Scientist: A helix glutamate, with a leucine and two valines beside it, stands out in this acid-rich site on a universal stress protein from Alicyclobacillaceae.

The target is: MKRILYATDGSKSAQNAGQMAADIMNGFPEAQLIVLYVSTELAYPYNVGIEDYMEAERARAAEIETNVREELLSKFSPRTEFRYEVGRPALVICEVADEEDVDLVIVGSHGRNAIDRMFLGSVSNAVLQRSKQPVLVVKGV

The starting antibody Fv is: VH: EVKLQESGGGLVQPGGSLKLSCATSGFTFSSYAMYWVRQTPEKRLEWVAYIGKNRRRTYYPDTVKGRFTISRDNAKNTLYLQMSRLKSEDTAMYYCARFSISKPLDYWGQGTTVTVSS VL: DIVLTQSPSSLSASLGDTITITCHASQNFIFRASWYQQKPGNIPKLLIYKLIFLQTGVPSRFSGSGSGTGFTLTISSLQPEDIATYYCQQGPPYGFTFGGGTKLEIK

Co-folded model of the target and the binder:
């Protein structure tokens, strides 16, 4: 276990996946962790200019990086790198996994709420179907 | 300063072979995926090979698959392209280029010319 | 592979003009859109990546925009050093293509 990709959208379900990634890093002292946030083009609001949307997403990525560094990097620096990408999340996750030549991809499932169904989210399911690497899907409560 | 320098181009007959090299400096070569990209005499740009950074995962378009082989030596900071069964349509300027998903092809080499003619 | 249709194939404009170059893609990978500049006798250089972001050292008079399958490069306040051929690029890492190029001349 040398390189691990943990993809997060900042949600509670992604935070659970983050804790699992930390536990695995404890078990593999030489492993490198890549934390990936993907801005989805699918969430682009119709009444906001593309430049304003992208600036807000950069700010959100910076916030997620800060939170992850406070929770993960205090234990695993310098073994952790943060990446921000934009596109279709499942596609980008798999392409970063190929580019970085990772051994494992870690993603969360959708959490439960009044809007969600009790199923794997579309991103985690698509990552399972597309990934050339092992995938660990961490279920939320 | 990021630098990429190709070499190994030349004139070859159809069906011949050439091996191109790309010497790199000014960045951590093993931290980047790499491409070969060619520019035809008509000035069209086409990718011809990709190699990932560690396990050397490779990809090719159908136009060159089975004839071209990309490889790398991370200890020597050098990228290679082995070209076989060359055709006249392979005549082009060949560039190596650095790649990441966030900034595709952000640095290019100077290029080396391959001419395939009788 | 993705098909890019770049237009116009050539363009002549005056200093100080604002010009646009357009690409249409056969598939939507809008946030993978890039633009490259190739000055006469030189190698291609990255100008714009992820549709709108300028590469280091690129003047702010260059901008990118687009939605869906269409995207554009805009050059405002055209300068003599902007004489070049411009290429759009879009697509997934192992299936991207380049547009056919736009040769820009300044009269």
């Amino acid at each position: 276990m040398k390189r691990i990709l943990y993809a997060t959208d900042g949600s509670k379900s992604a935070q659970n996946a983050g804790q699992m990634a930390a536990d695995i890093m404890n078990g593999f002292p030489e492993a490198q962790l890549i934390v990936l946030y993907v801005s989805t083009e699918l969430a682009y609001p119709y009444n906001v200019g593309i430049e304003d949307y992208m600036e807000a997403e950069r700010a959100r990525a910076a916030e997620i990086e800060t939170n992850v560094r406070e929770e993960l990097l205090s234990k695993f620096s310098p073994r952790t790198e943060f990446r921000y990408e934009v596109g279709r999340p499942a596609l980008v996750i798999c392409e970063v996994a190929d580019e970085e030549d990772v051994d494992l991809v870690i993603v969360g499932s959708h959490g439960r709420n009044a809007i969600d169904r009790m199923f794997l989210g579309s991103v985690s399911n698509a990552v399972l179907q597309r990934s050339k690497q092992p995938v660990l899907v961490v279920k939320g409560v | 300063e990021v630098k990429l320098q190709e070499s190994g181009g030349g004139l070859v007959q159809p069906g011949g072979s050439l091996k191109l090299s790309c010497a790199t400096s000014g960045f951590t070569f093993s931290s980047y995926a790499m491409y070969w990209v060619r520019q035809t005499p008509e000035k069209r740009l086409e990718w011809v090979a990709y190699i990932g950074k560690n396990r050397r995962r490779t990809y090719y378009p159908d136009t060159v698959k089975g004839r071209f082989t990309i490889s790398r030596d991370n200890a020597k900071n050098t990228l290679y392209l082995q070209m076989s069964r060359l055709k006249s349509e392979d005549t082009a300027m060949y560039y190596c280029a650095r790649f990441s998903i966030s900034k595709p092809l952000d640095y290019w080499g100077q290029g080396t010319t391959v001419t395939v003619s009788s | 592979d993705i098909v890019l249709t770049q237009s116009p194939s050539s363009l002549s404009a005056s200093l100080g003009d604002t010009i646009t170059i357009t690409c249409h893609a056969s598939q939507n990978f809008i946030f993978r859109a890039s633009w490259y500049q190739q000055k006469p006798g030189n190698i291609p250089k990255l100008l714009i990546y992820k549709l709108i972001f300028l590469q280091t050292g690129v003047p702010s008079r260059f901008s990118g925009s687009g939605s869906g399958t269409g995207f554009t490069l805009t050059i405002s306040s055209l300068q003599p050093e902007d004489i070049a051929t411009y290429y759009c690029q879009q697509g997934p890492p192992y299936g991207f293509t380049f547009g056919g190029g736009t040769k820009l001349e300044i009269k």

Colleague: All structures and outcomes here are computed, not measured. Numbering is sequential along each chain, rather than by an antibody scheme.

Scientist: Is the first trial, lysine in place of heavy-chain Arg55 and tyrosine in place of heavy-chain Ile101, harmful or helpful?

Colleague: Harmful, by prediction. Position 55 has no steady contact either way. The tyrosine keeps isoleucine's contacts with target Glu95 and Val96 and reaches Glu85 and Val92, but light-chain Arg32 loses its salt bridge to target Glu95, perhaps through crowding.

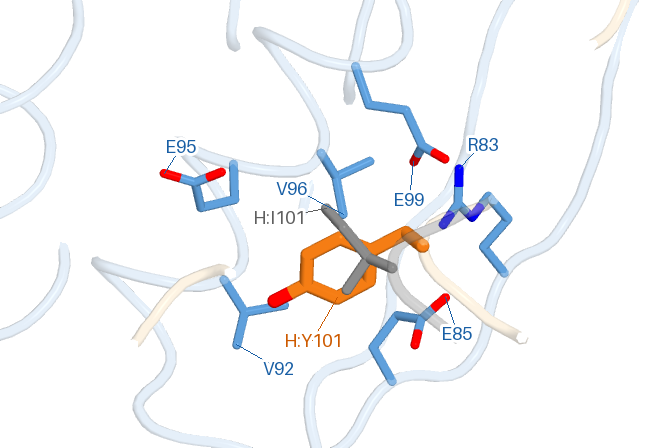
Tyrosine in place of heavy-chain Ile101, old side chain gray and new orange, with target Glu85, Glu95 and Val96 in blue. The close-ups each come from a single predicted structure, whose polar contacts are dashed; the text goes by what most predictions agree on, which may be fewer bonds.

Scientist: What follows from lysine in place of light-chain Arg32 and threonine in place of light-chain Ile52?

Colleague: Decline, as modelled. Lysine still pairs with target Glu95. The smaller threonine trades target Glu51 and Met54 for Ile50, and light-chain Lys50 loses a hydrogen bond to target Tyr84's backbone. Either swap could be responsible.

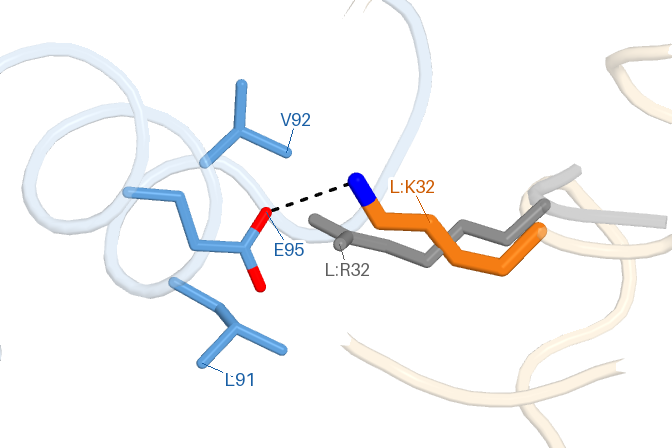
Lysine in place of light-chain Arg32, with target Leu91, Val92 and Glu95.

Scientist: How do tyrosines in place of light-chain Phe31 and Arg32, with arginine in place of light-chain Leu51, alter the interaction?

Colleague: The predicted interaction is greatly diminished. Previously, phenylalanine lay against target Glu41, Ile50, Met54 and Val86, arginine paired with Glu95, and leucine touched Ile50. Polar replacements may suit the greasy patch poorly, but the variant cannot be placed reliably.

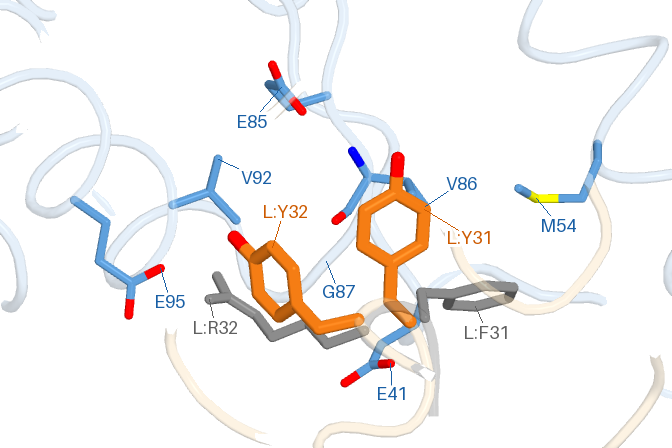
Tyrosines in place of light-chain Phe31 and Arg32, overlaid on the earlier pose, with target Glu41, Met54 and Glu95.

Scientist: With asparagines in place of heavy-chain Tyr50 and light-chain Arg32, is the binder less sticky?

Colleague: Yes, far less, by prediction, and its position is uncertain. The tyrosine had no steady contact, so suspicion falls on losing arginine: short, neutral asparagine cannot form its salt bridge with target Glu95.

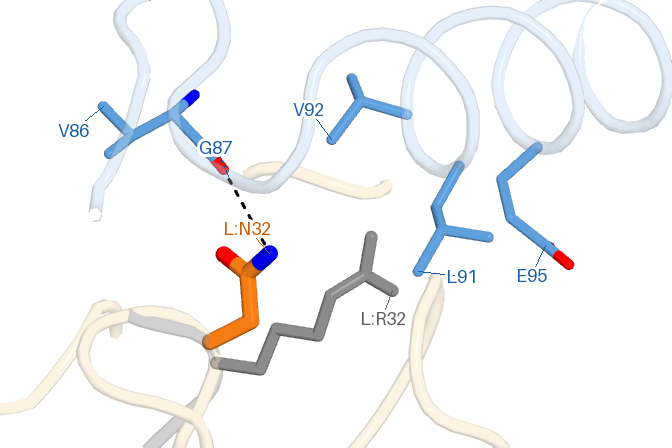
Asparagine in place of light-chain Arg32, with target Val92 and Glu95.

Scientist: Do glycine in place of heavy-chain Arg57 and glutamines in place of heavy-chain Ser102 and light-chain Phe31 weaken or strengthen binding?

Colleague: They greatly weaken predicted binding, leaving no dependable arrangement. Serine only grazed the target, so likelier costs are arginine's salt bridge to target Asp98 and phenylalanine's nonpolar packing.

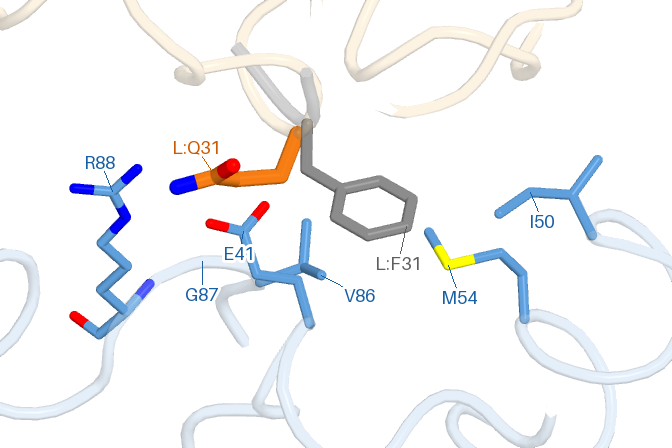
Glutamine in place of light-chain Phe31, overlaid on the earlier pose, with target Ile50, Met54 and Val86.

Scientist: Should a variant with glutamine in place of heavy-chain Arg57 and leucine in place of light-chain Arg32 bind worse than the best design so far?

Colleague: Yes, far worse in the model, with no trustworthy placement. The arginines paired with target Asp98 and Glu95 respectively. Neutral replacements cannot form those salt bridges, though the losses may matter unequally. The starting design stays.

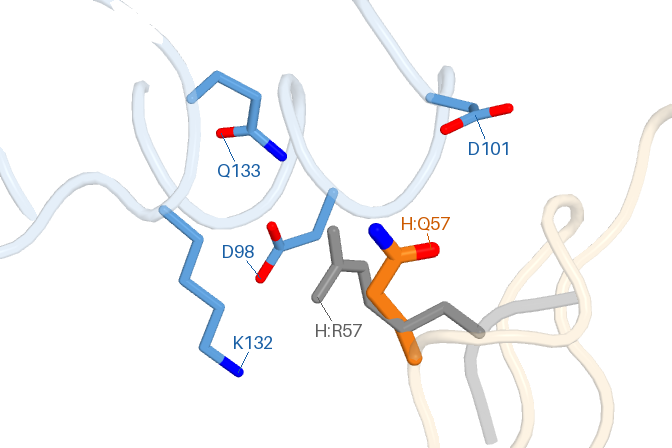
Glutamine in place of heavy-chain Arg57, with target Asp98 and Lys132.

Scientist: Are three heavy-chain swaps, glutamine in place of Asn54, valine in place of Ile101 and isoleucine in place of Lys103, harmful or helpful?

Colleague: Helpful, as predicted, and all carry forward. The longer glutamine keeps asparagine's contact with target Asp101 and adds a backbone hydrogen bond. Valine retains target Glu95 and Val96 and gains Glu85, while position 103 still lacks steady contact. Heavy-chain Tyr50 and Lys53 gain hydrogen bonds to target Glu99's backbone, suggesting a closer fit that no single swap can claim.

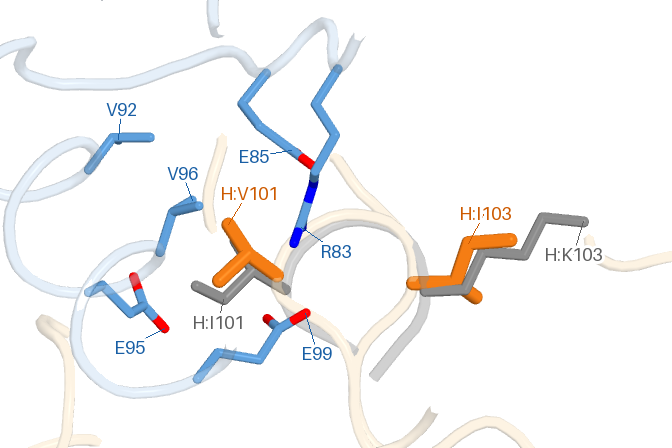
Valine and isoleucine in place of heavy-chain Ile101 and Lys103, with target Glu85, Val96 and Glu99.

Scientist: What comes of glycine in place of heavy-chain Ser100 and methionine in place of light-chain Phe31?

Colleague: Decline, by prediction. Position 100 only brushes target Glu99 either way. Methionine trades target Ile50 for Tyr44 and loses the backbone hydrogen bond to Glu41. Both replacements are more flexible, which may loosen the loops.

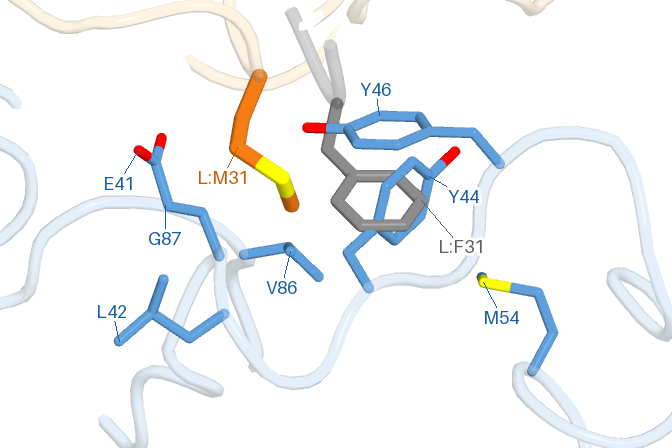
Methionine in place of light-chain Phe31, with target Glu41, Tyr44 and Val86.

Scientist: How do serine in place of light-chain Ile30 and proline in place of light-chain Arg32 alter the interaction?

Colleague: The modelled interaction is diminished. The binder shifts, and serine meets target Arg88 where isoleucine grazed Glu41. Proline gives up the salt bridge to target Glu95, and light-chain Asn28 loses its backbone hydrogen bond to target Arg88.

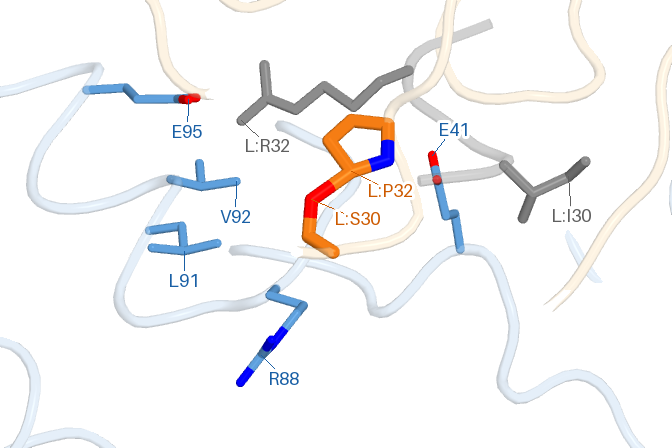
Serine and proline in place of light-chain Ile30 and Arg32, with target Glu41, Arg88 and Glu95.

Scientist: With tryptophan in place of heavy-chain Ser102 and leucine in place of light-chain Ile30, is the binder less sticky?

Colleague: No, it is predicted to be stickier, and both carry forward. Serine's hydrogen bond to target Glu85 gives way to a broad ring against Glu85 and Val86. Leucine has no steady contact, so covering that strand plausibly explains the gain, even though light-chain Lys50 loses its salt bridge there.

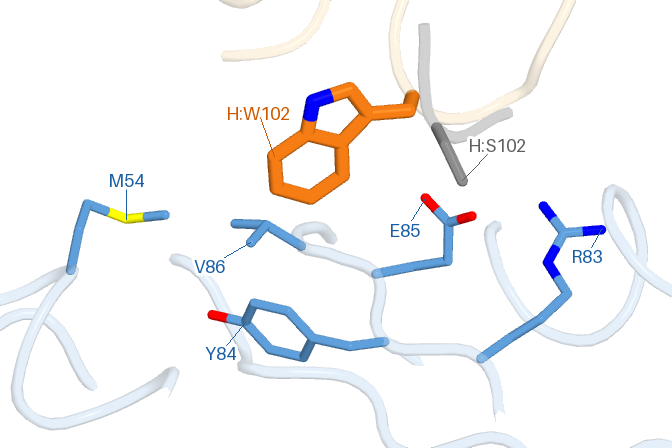
Tryptophan in place of heavy-chain Ser102, with target Tyr84, Glu85 and Val86.

Scientist: Do asparagine in place of heavy-chain Gln54, lysine in place of heavy-chain Trp102 and histidine in place of light-chain Phe31 weaken or strengthen binding?

Colleague: They weaken computed binding. Asparagine loses the hydrogen bond to target Asp101, and lysine scarcely reaches the strand tryptophan covered. The binder shifts, with histidine leaving target Glu41 for Arg88, Leu91 and Glu95, apparently without making up the loss.

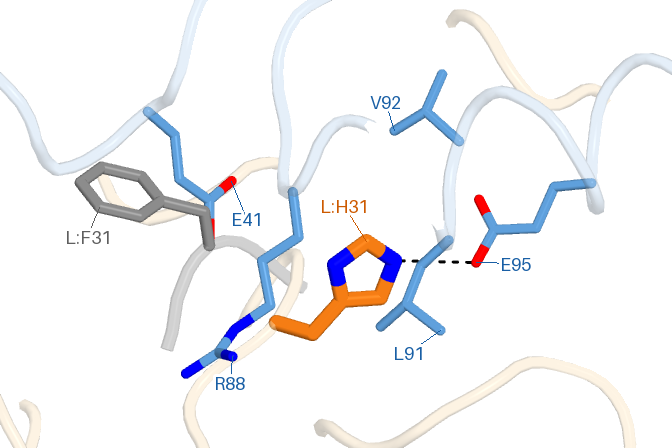
Histidine in place of light-chain Phe31, the old binder overlaid on the new pose, with target Glu41, Arg88 and Glu95.

Scientist: Should binding be worse with tyrosines in place of light-chain Asn28 and Phe31, and valine in place of light-chain Tyr94?

Colleague: Yes, it is expected to be far worse. These positions contacted target Arg88, Glu41 and Asp98 respectively. Valine lacks tyrosine's hydrogen-bonding hydroxyl, but without a reliable structure the cause stays open.

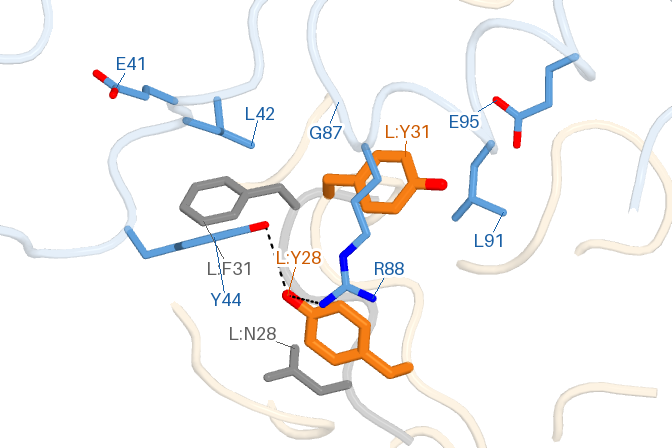
Tyrosines in place of light-chain Asn28 and Phe31, with target Glu41, Tyr44 and Arg88.

Scientist: Are glutamine in place of heavy-chain Arg56 and proline in place of light-chain Tyr94 harmful or helpful?

Colleague: Harmful, as modelled. Position 56 skims target Asp101 either way. Proline loses tyrosine's packing and hydrogen bond with target Asp98, probably the larger cost.

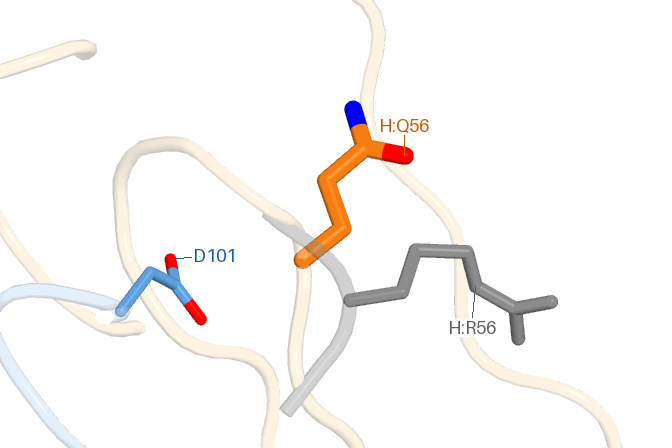
Glutamine in place of heavy-chain Arg56, with target Asp101.

Scientist: What follows from valine in place of heavy-chain Arg57 and phenylalanine in place of light-chain Ile52?

Colleague: Improvement, by prediction, and both are kept. Valine gives up arginine's salt bridge to target Asp98 and its contacts with Lys132, resting against Asp98 and Asp101. Phenylalanine settles against target Ile50, which isoleucine hardly reached. Added nonpolar packing may outweigh the lost polar bonds.

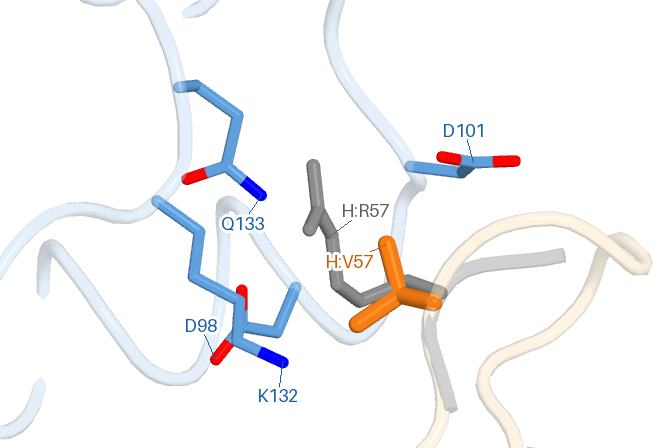
Valine in place of heavy-chain Arg57, with target Asp98, Asp101 and Lys132.

Scientist: Which design is best overall?

Colleague: That last one, predicted to bind far better than the start, with a confidently modelled interface: VH: EVKLQESGGGLVQPGGSLKLSCATSGFTFSSYAMYWVRQTPEKRLEWVAYIGKQRRVTYYPDTVKGRFTISRDNAKNTLYLQMSRLKSEDTAMYYCARFSVWIPLDYWGQGTTVTVSS VL: DIVLTQSPSSLSASLGDTITITCHASQNFLFRASWYQQKPGNIPKLLIYKLFFLQTGVPSRFSGSGSGTGFTLTISSLQPEDIATYYCQQGPPYGFTFGGGTKLEIK

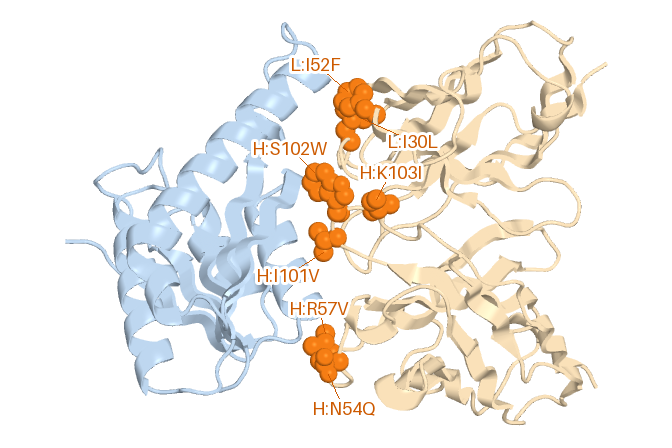
The final complex, target pale blue and binder pale orange, with side chains changed from the start as orange spheres.

Scientist: What does this target want from a binder?

Colleague: The predictions favor positive charges at selected acids: light-chain Arg32 at target Glu95, heavy-chain Lys53 at target Glu100, and heavy-chain Arg56 at target Asp101 and Asp103. Target Asp98 takes hydrogen bonds from heavy-chain Tyr59 and light-chain Tyr94, and needs no arginine at heavy-chain 57.

They also favor compact valine at heavy-chain 101 against the helix, tryptophan at heavy-chain 102 over the strand, and light-chain phenylalanines at 31 and 52, facing target Glu41 and Ile50. Since swaps always come in groups, individual roles remain inferences, but the predictions argue against a bulky ring at heavy-chain 101 and against replacing light-chain Phe31, Arg32 or Tyr94.